# Mutating a nanobody against the antitoxin HicB

An isoleucine on a helix of the bacterial antitoxin HicB lay at the heart of this site, its branched, nonpolar side chain surrounded by residues of a nanobody. A script mutated that nanobody in successive trials, each made on the best design so far and compared with it. All structures and changes in binding came from computation, not experiment.

Target sequence: MENLDRYTYREEWSEEDGVYIARCLEFPSLSAHGTSPEAALAELRGIVAIIVADLSANGEAIPEPLGLRQYSGRLVLRLPKALHREAAIRAAEEGVSLNQYLLARLA

Starting nanobody: QVQLVESGGGLVQPGGSLRLSCVASGFTPTSYDANWFRQAPGKEREFVAGVRSIGGDTYYADSVKGRFTVSRDDAKNTVYLQMNSLKPEDTGVYYCKRDFGIGTYSLWGQGTQVTVSS

Residues are numbered sequentially along each chain, not by an antibody scheme. The central isoleucine was target Ile50, and against it lay the binder's framework Val2 and its Phe27 and Pro29 from CDR1, the first binding loop. In CDR3, binder Phe100 covered target Ile47 and Ile51, while binder Tyr105 met target Phe27, Leu30, Ile51 and Leu55.

The surrounding contacts were more polar. Binder Thr30 and Ser31 in CDR1 hydrogen-bonded to target Glu43, binder Ser53 and Ile54 in CDR2 met target His33, and binder Ile102 and Thr104 in CDR3 hydrogen-bonded to target Ser29.

## Trial 1: p.Ser31Thr/p.Ser53Tyr/p.Gly101Tyr/p.Leu107Gln

This combination was predicted to bind far worse than the starting design. It could not be placed reliably on HicB, so its contacts were unknown. The binder's serines had hydrogen-bonded to target His33, and its Gly101 had skimmed the target loop around Ser29. Larger side chains may have crowded either spot, but no single mutation could be blamed.

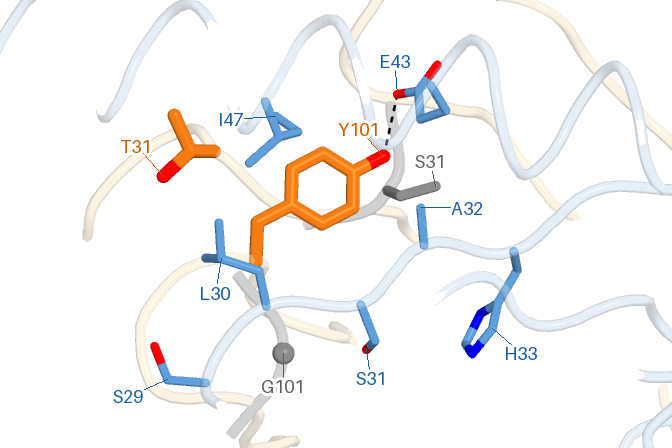
Binder p.Gly101Tyr and p.Ser31Thr near target Ser29, His33 and Glu43, with old side chains gray, new ones orange and target residues blue. These views use one predicted model apiece and draw its polar contacts as dashes; the text counts only contacts that most of the models share.

## Trial 2: p.Thr28Ala

With p.Thr28Ala, computed binding stayed about level, and the starting design was kept. This CDR1 threonine had only grazed target Glu43, and alanine made no lasting contact. Its hydroxyl therefore seemed to contribute little.

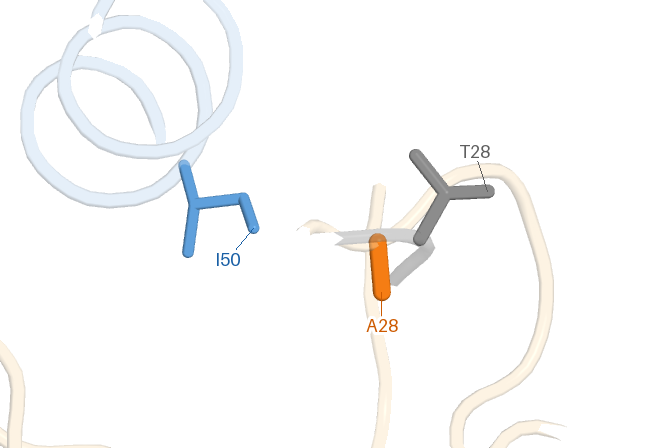
Binder p.Thr28Ala, shown with target Ile50.

## Trial 3: p.Leu107Phe

The p.Leu107Phe variant ranked higher and became the best design so far. Leucine at this CDR3 position had scarcely reached target Ile50, whereas phenylalanine lay against Ile50, Ile51 and Asp54. The broad ring probably covered more of the helix's nonpolar face. The gain came even though binder Ile102 lost its backbone hydrogen bond and packing with target Ser29, and binder Tyr105 lost touch with target Leu55.

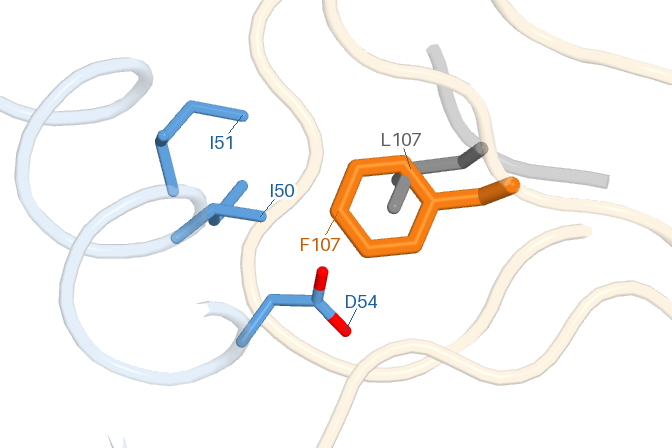
Binder p.Leu107Phe beside target Ile50, Ile51 and Asp54.

## Trial 4: p.Gly101Leu

After p.Gly101Leu, computed binding went down sharply. Glycine in CDR3 had only brushed target Ser29 and Leu30. Leucine rested against both, but binder Thr104 lost its hydrogen bond to target Ser29. Added contact need not help: the bulk may have pushed the binder loop out of its preferred shape.

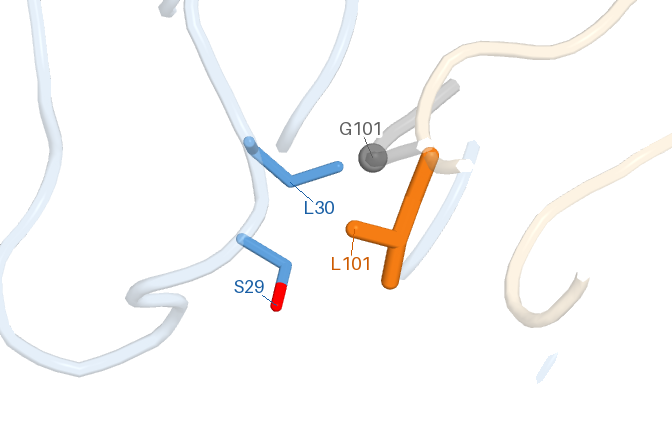
Binder p.Gly101Leu beside target Ser29 and Leu30.

## Trial 5: p.Phe27Tyr/p.Ser31Thr/p.Gly101Glu/p.Phe107Tyr

The predicted effect of this set was strongly negative. Both new binder tyrosines gave up packing against target Ile50, with Tyr27 retaining target Gly46 and Tyr107 hydrogen-bonding to target Asp54. Binder Thr31 lost the hydrogen bonds to target His33. Binder Glu101 touched target Ser29, whose bond to binder Thr104 disappeared again. Any of these losses could have mattered.

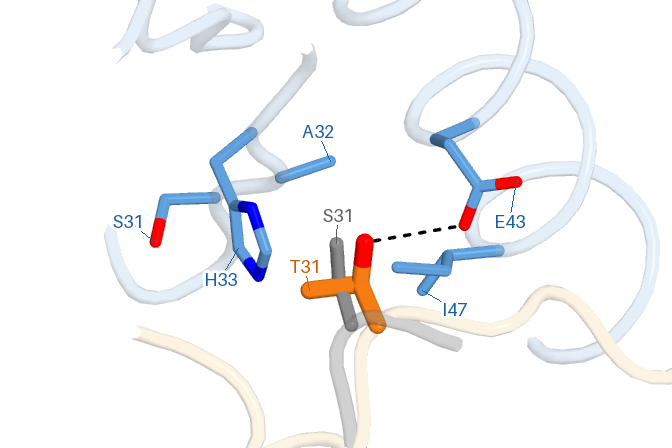
Binder p.Ser31Thr among target Ala32, His33, Glu43 and Ile47.

## Trial 6: p.Pro29Ala/p.Thr30Ser/p.Thr104Asp/p.Phe107Leu

This variant ranked far lower, and no dependable model of its complex emerged. Binder Pro29 and Phe107 had covered the target helix, while binder Thr30 and Thr104 had hydrogen-bonded to target Glu43 and Ser29, respectively. Trimming nonpolar surface while adding a charge may have disturbed too much at once.

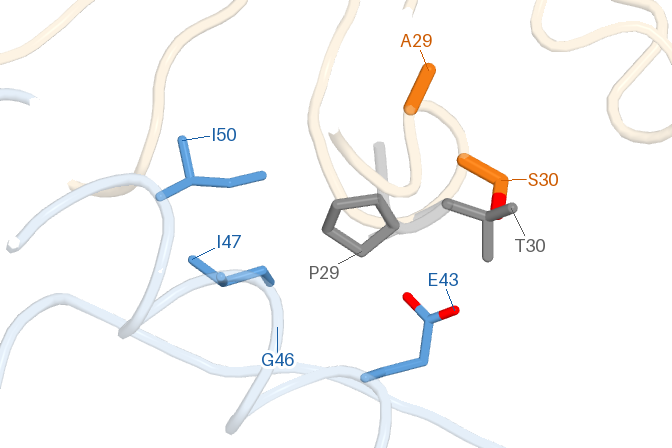
Binder p.Pro29Ala and p.Thr30Ser, overlaid on the earlier design's pose, with target Glu43, Ile47 and Ile50.

## Trial 7: p.Gly101Arg

Carrying p.Gly101Arg, the nanobody was predicted to bind much worse. Arginine leaned on target Ser29, and binder Thr104 lost its hydrogen bond there. Charged arginine and nonpolar leucine had now behaved alike, which suggested a problem of size or loop flexibility more than of charge.

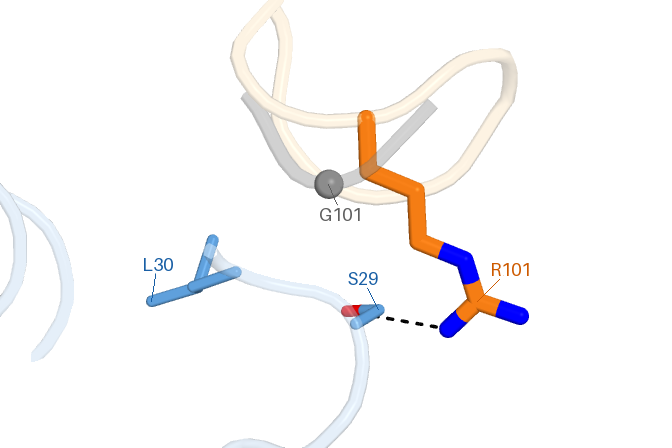
Binder p.Gly101Arg next to target Ser29 and Leu30.

## Trial 8: p.Gly26His/p.Ser31Asn/p.Ser53Thr/p.Ile54Leu

Computed binding went up with these mutations, and all were carried forward alongside Phe107. Binder Asn31 kept serine's hydrogen bonds to target His33 and its backbone bond to target Glu43. It lost the side-chain bond to Glu43 but added packing against both residues. Binder Thr53 settled against target His33, binder Leu54 retained isoleucine's contacts with target Asp17 and His33, and binder His26 just reached target Ile50.

Elsewhere, binder Phe100 gained packing with target Ile50, as did binder Thr104 with target Ser29. A closer fit around His33 was a plausible explanation, but the credit belonged to the group.

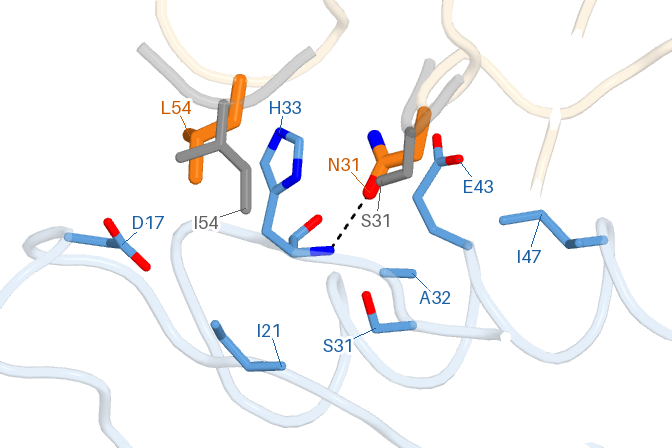
Binder p.Ser31Asn and p.Ile54Leu with target Asp17, Ala32, His33 and Glu43.

## Trial 9: p.Gly101Ala

The predicted effect of p.Gly101Ala was roughly neutral, so glycine stayed. The added methyl group met target Ser29, while packing was lost between binder Thr104 and that serine and between binder Tyr105 and target Phe27. The Thr104 hydrogen bond survived. There seemed to be room for a methyl group, but no net benefit.

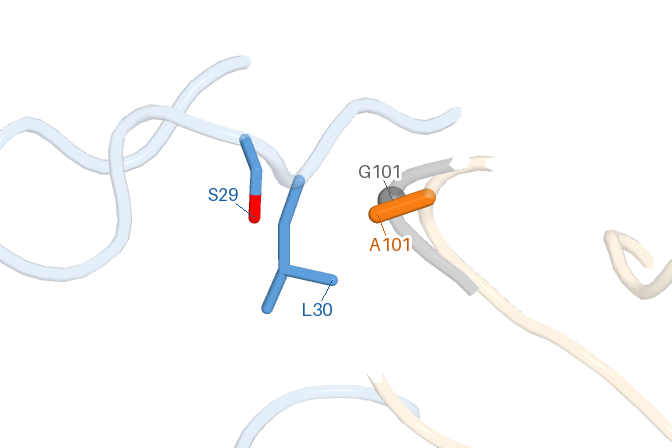
Binder p.Gly101Ala alongside target Ser29 and Leu30.

## Trial 10: p.Asn31Lys/p.Thr53Leu/p.Phe100Tyr/p.Phe107Ile

Together, these mutations ranked far below the best design so far. The variant's position on HicB was too uncertain to assign contacts. Binder Asn31 and Thr53 had fitted around target His33, where longer side chains might not fit. The binder's two phenylalanines had covered the target helix, where a hydroxyl or a missing ring could also have been costly.

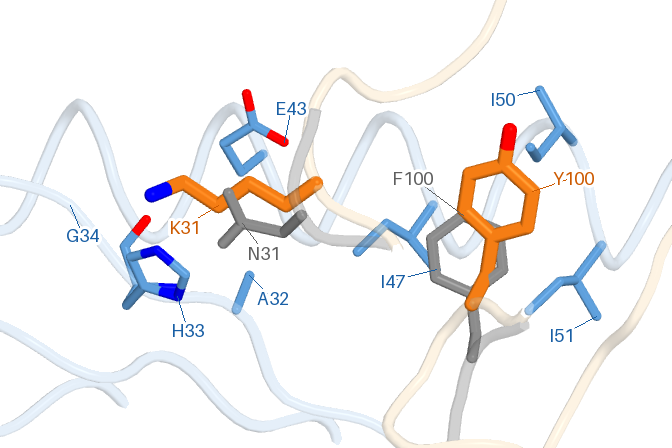
Binder p.Asn31Lys and p.Phe100Tyr, overlaid on the earlier design's pose, with target His33, Glu43, Ile47 and Ile51.

## Trial 11: p.Gly101Asp

The p.Gly101Asp variant was predicted to bind worse. Unlike glycine, aspartate both packed against target Ser29 and hydrogen-bonded to it, with no loss elsewhere, so the contacts did not explain the result. Stripping water from a carboxylate, or restricting a flexible backbone, may have cost more than the new bond returned.

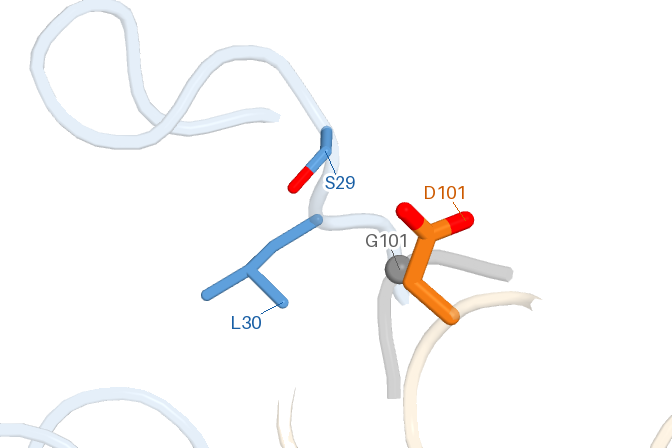
Binder p.Gly101Asp near target Ser29 and Leu30.

## Trial 12: p.Asn31Ser/p.Thr53Ser/p.Leu54Ile/p.Phe107Leu

These reversions sent computed binding steeply down. They restored the starting sequence except for binder His26. Packing around target His33 thinned, binder Leu107 did not reach target Asp54, and binder Phe100 left target Ile50. Binder Ile102 regained its backbone bond to target Ser29, but evidently neither this nor His26 could compensate.

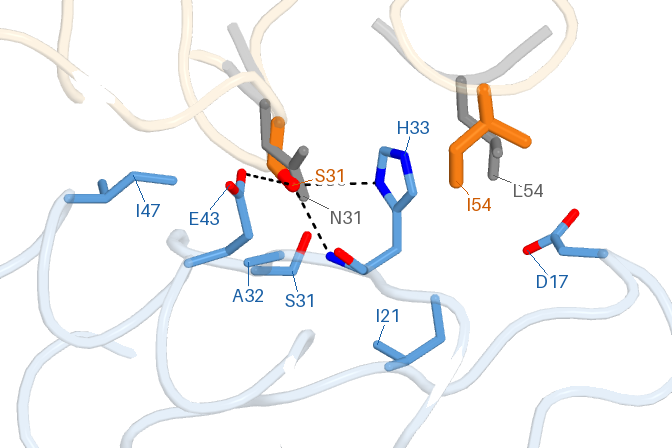
Binder p.Asn31Ser and p.Leu54Ile with target Asp17, His33 and Glu43.

## Trial 13: p.Phe107Gln

On its own, p.Phe107Gln had a large negative predicted effect. Glutamine hydrogen-bonded to target Asp54 but gave up the ring's packing against target Ile50 and Asp54. Together with trial 3, this suggested that broad nonpolar cover was worth more here than a polar bond, for which water also competes.

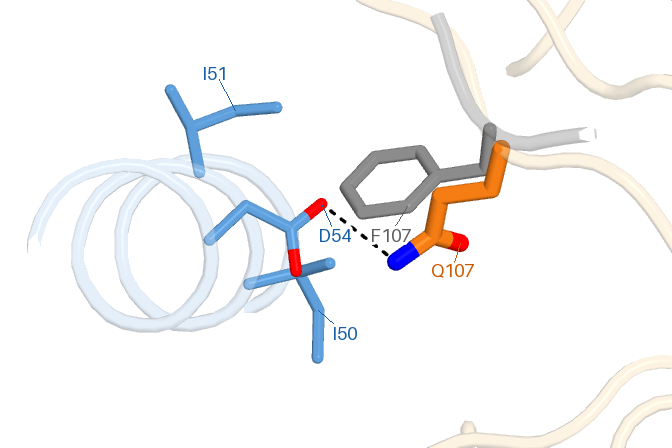
Binder p.Phe107Gln beside target Ile50, Ile51 and Asp54.

## Trial 14: p.His26Tyr/p.Phe27Ile/p.Gly101Tyr/p.Thr104Ser

The resulting design ranked much lower. Binder Tyr26, Ile27 and Ser104 made no stable contact, so position 27 no longer covered target Ile50 and position 104 no longer bonded to target Ser29. Binder Tyr101 lay against that serine, while binder Phe100 lost target Ile51 and binder Tyr105 lost target Phe27. Serine's failure to keep threonine's bond might have reflected the bulky residue at 101.

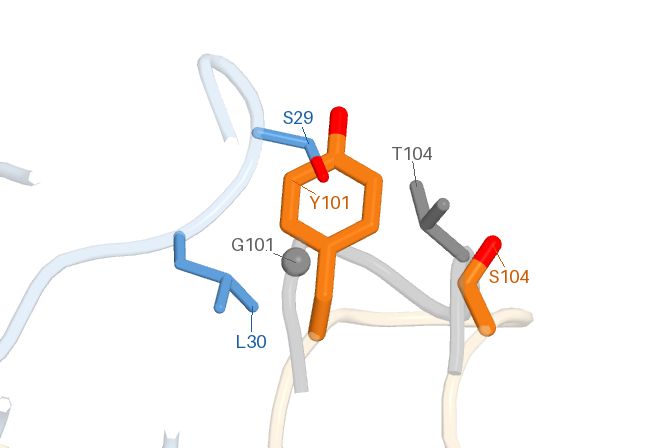
Binder p.Gly101Tyr and p.Thr104Ser near target Ser29 and Leu30.

## Trial 15: p.Pro29Ala/p.Asn31Ser/p.Leu54Ile/p.Phe107Leu

This set was predicted to bind far worse. Binder Pro29 had spanned target Gly46, Ile47 and Ile50, but alanine reached only Ile47. Binder Leu107 merely grazed target Ile50, and binder Phe100 lost it. Since binder Ser31 and Ile54 still engaged target His33, uncovering the helix seemed the likelier cause.

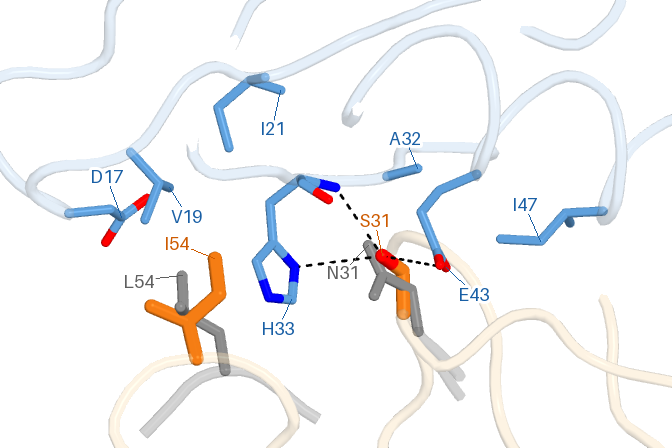
Binder p.Asn31Ser and p.Leu54Ile among target Asp17, Ala32, His33 and Glu43.

## Trial 16: p.Pro29Ala/p.Asn31Ser/p.Thr53Ser/p.Leu54Ile

Computed binding went down for this combination. Binder Ala29 again reached only target Ile47, and packing around target His33 loosened. Binder Val2 and Phe100 lost target Ile50, and binder Tyr105 lost target Phe27. The drop was milder than in trial 15, consistent with a benefit from keeping Phe107, although the two variants also differed at position 53.

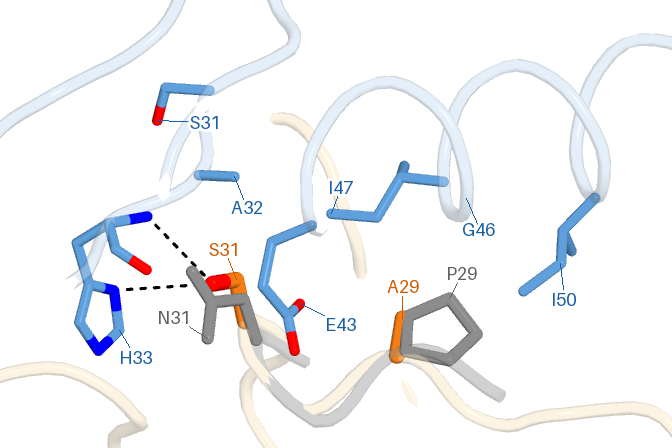
Binder p.Asn31Ser and p.Pro29Ala with target His33, Glu43, Ile47 and Ile50.

## Trial 17: p.His26Arg/p.Phe27Leu/p.Thr28Val/p.Tyr105Asn

Here the predicted effect was heavily negative. Binder Tyr105 had bridged target Phe27, Leu30, Ile51 and Leu55, whereas the small, polar asparagine only brushed Ile51. Binder Val28 gained target Ile50, but binder Arg26 and Leu27 had no lasting contacts, and binder Phe100 and Thr104 lost some packing. Removing aromatic rings from hydrophobic surfaces probably contributed.

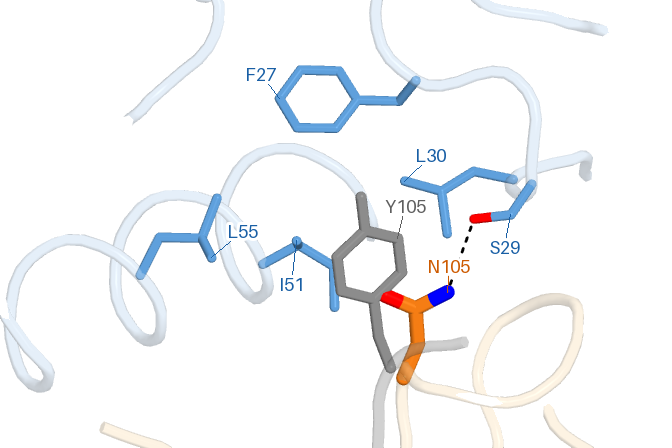
Binder p.Tyr105Asn with target Phe27, Leu30, Ile51 and Leu55.

## Trial 18: p.Phe27Ile/p.Thr30Asp/p.Leu54Asn/p.Tyr105Trp

With these mutations the nanobody ranked far lower, and its placement on the target was unresolved. Aspartate at binder position 30 might have repelled target Glu43, to which threonine had hydrogen-bonded. Tryptophan might also have been too large for the patch that binder Tyr105 covered, but neither idea was tested alone.

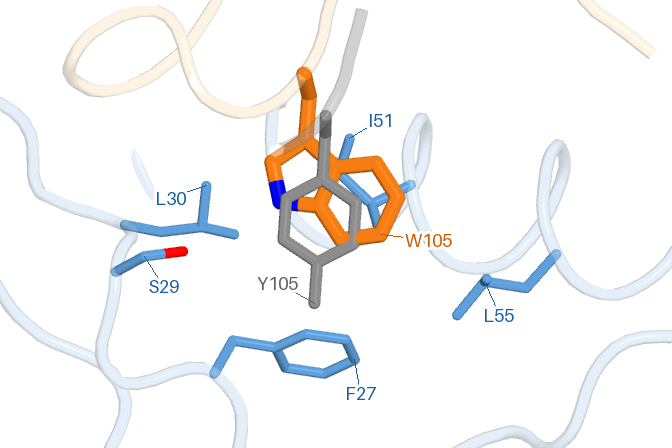
Binder p.Tyr105Trp near target Phe27, Leu30, Ile51 and Leu55.

## Trial 19: p.Phe27Thr/p.Phe100Leu/p.Gly101Phe/p.Tyr105Lys

This variant was predicted to bind much worse and yielded no trustworthy bound structure. It removed the binder rings at 27, 100 and 105, which had all rested on nonpolar target residues, and added one at 101. Lost cover, crowding and a lysine facing a hydrophobic patch were all possible causes.

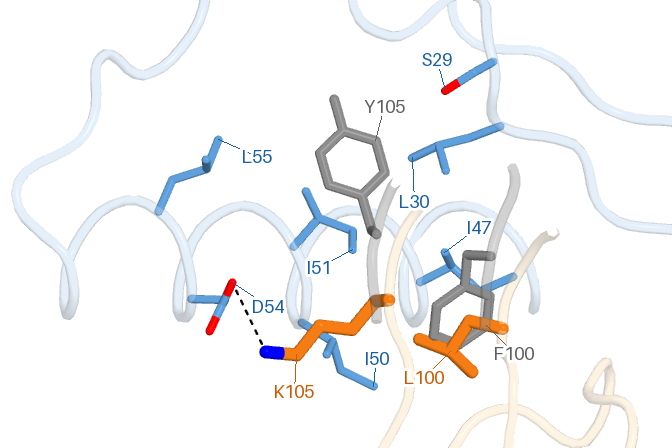
Binder p.Tyr105Lys and p.Phe100Leu with target Leu30, Ile47, Ile50, Ile51 and Leu55.

## The design with p.Gly26His/p.Ser31Asn/p.Ser53Thr/p.Ile54Leu/p.Leu107Phe

The best design overall came from trial 8 and included the mutation from trial 3. It ranked far higher than the start, and its interface was predicted with moderate confidence.

Final nanobody: QVQLVESGGGLVQPGGSLRLSCVASHFTPTNYDANWFRQAPGKEREFVAGVRTLGGDTYYADSVKGRFTVSRDDAKNTVYLQMNSLKPEDTGVYYCKRDFGIGTYSFWGQGTQVTVSS

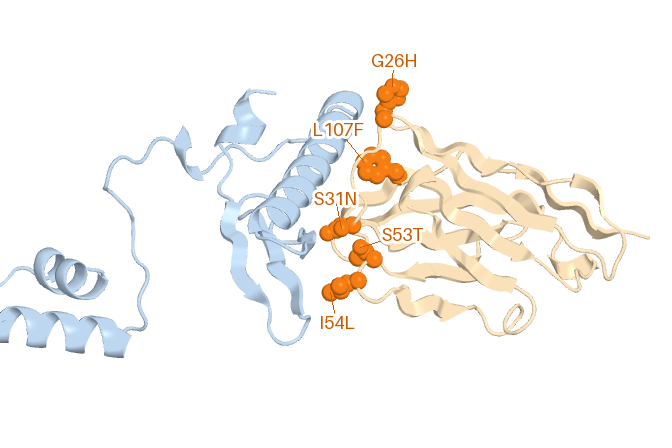
The whole final complex, with HicB pale blue, the nanobody pale orange and side chains that differ from the start as orange spheres.

## What HicB wants from a binder

The predictions favored broad nonpolar cover of the target helix around Ile47, Ile50 and Ile51. The clearest case was phenylalanine at binder position 107, which outranked both leucine and glutamine in single mutations. Binder Val2, Phe27, Pro29, Phe100 and Tyr105 completed that surface, although Val2 was never mutated and the others changed only in groups.

At the polar edges, the favored design placed compact hydrogen-bonding side chains, binder Thr30, Asn31 and Thr104, against target Glu43, His33 and Ser29, with binder Thr53 and Leu54 packed around His33. Binder position 101 did best with glycine or alanine.

The predictions argued against bulky or charged residues at binder position 101, against trading the ring at 107 for a hydrogen bond and, less directly, against shrinking the other side chains that covered HicB's hydrophobic face.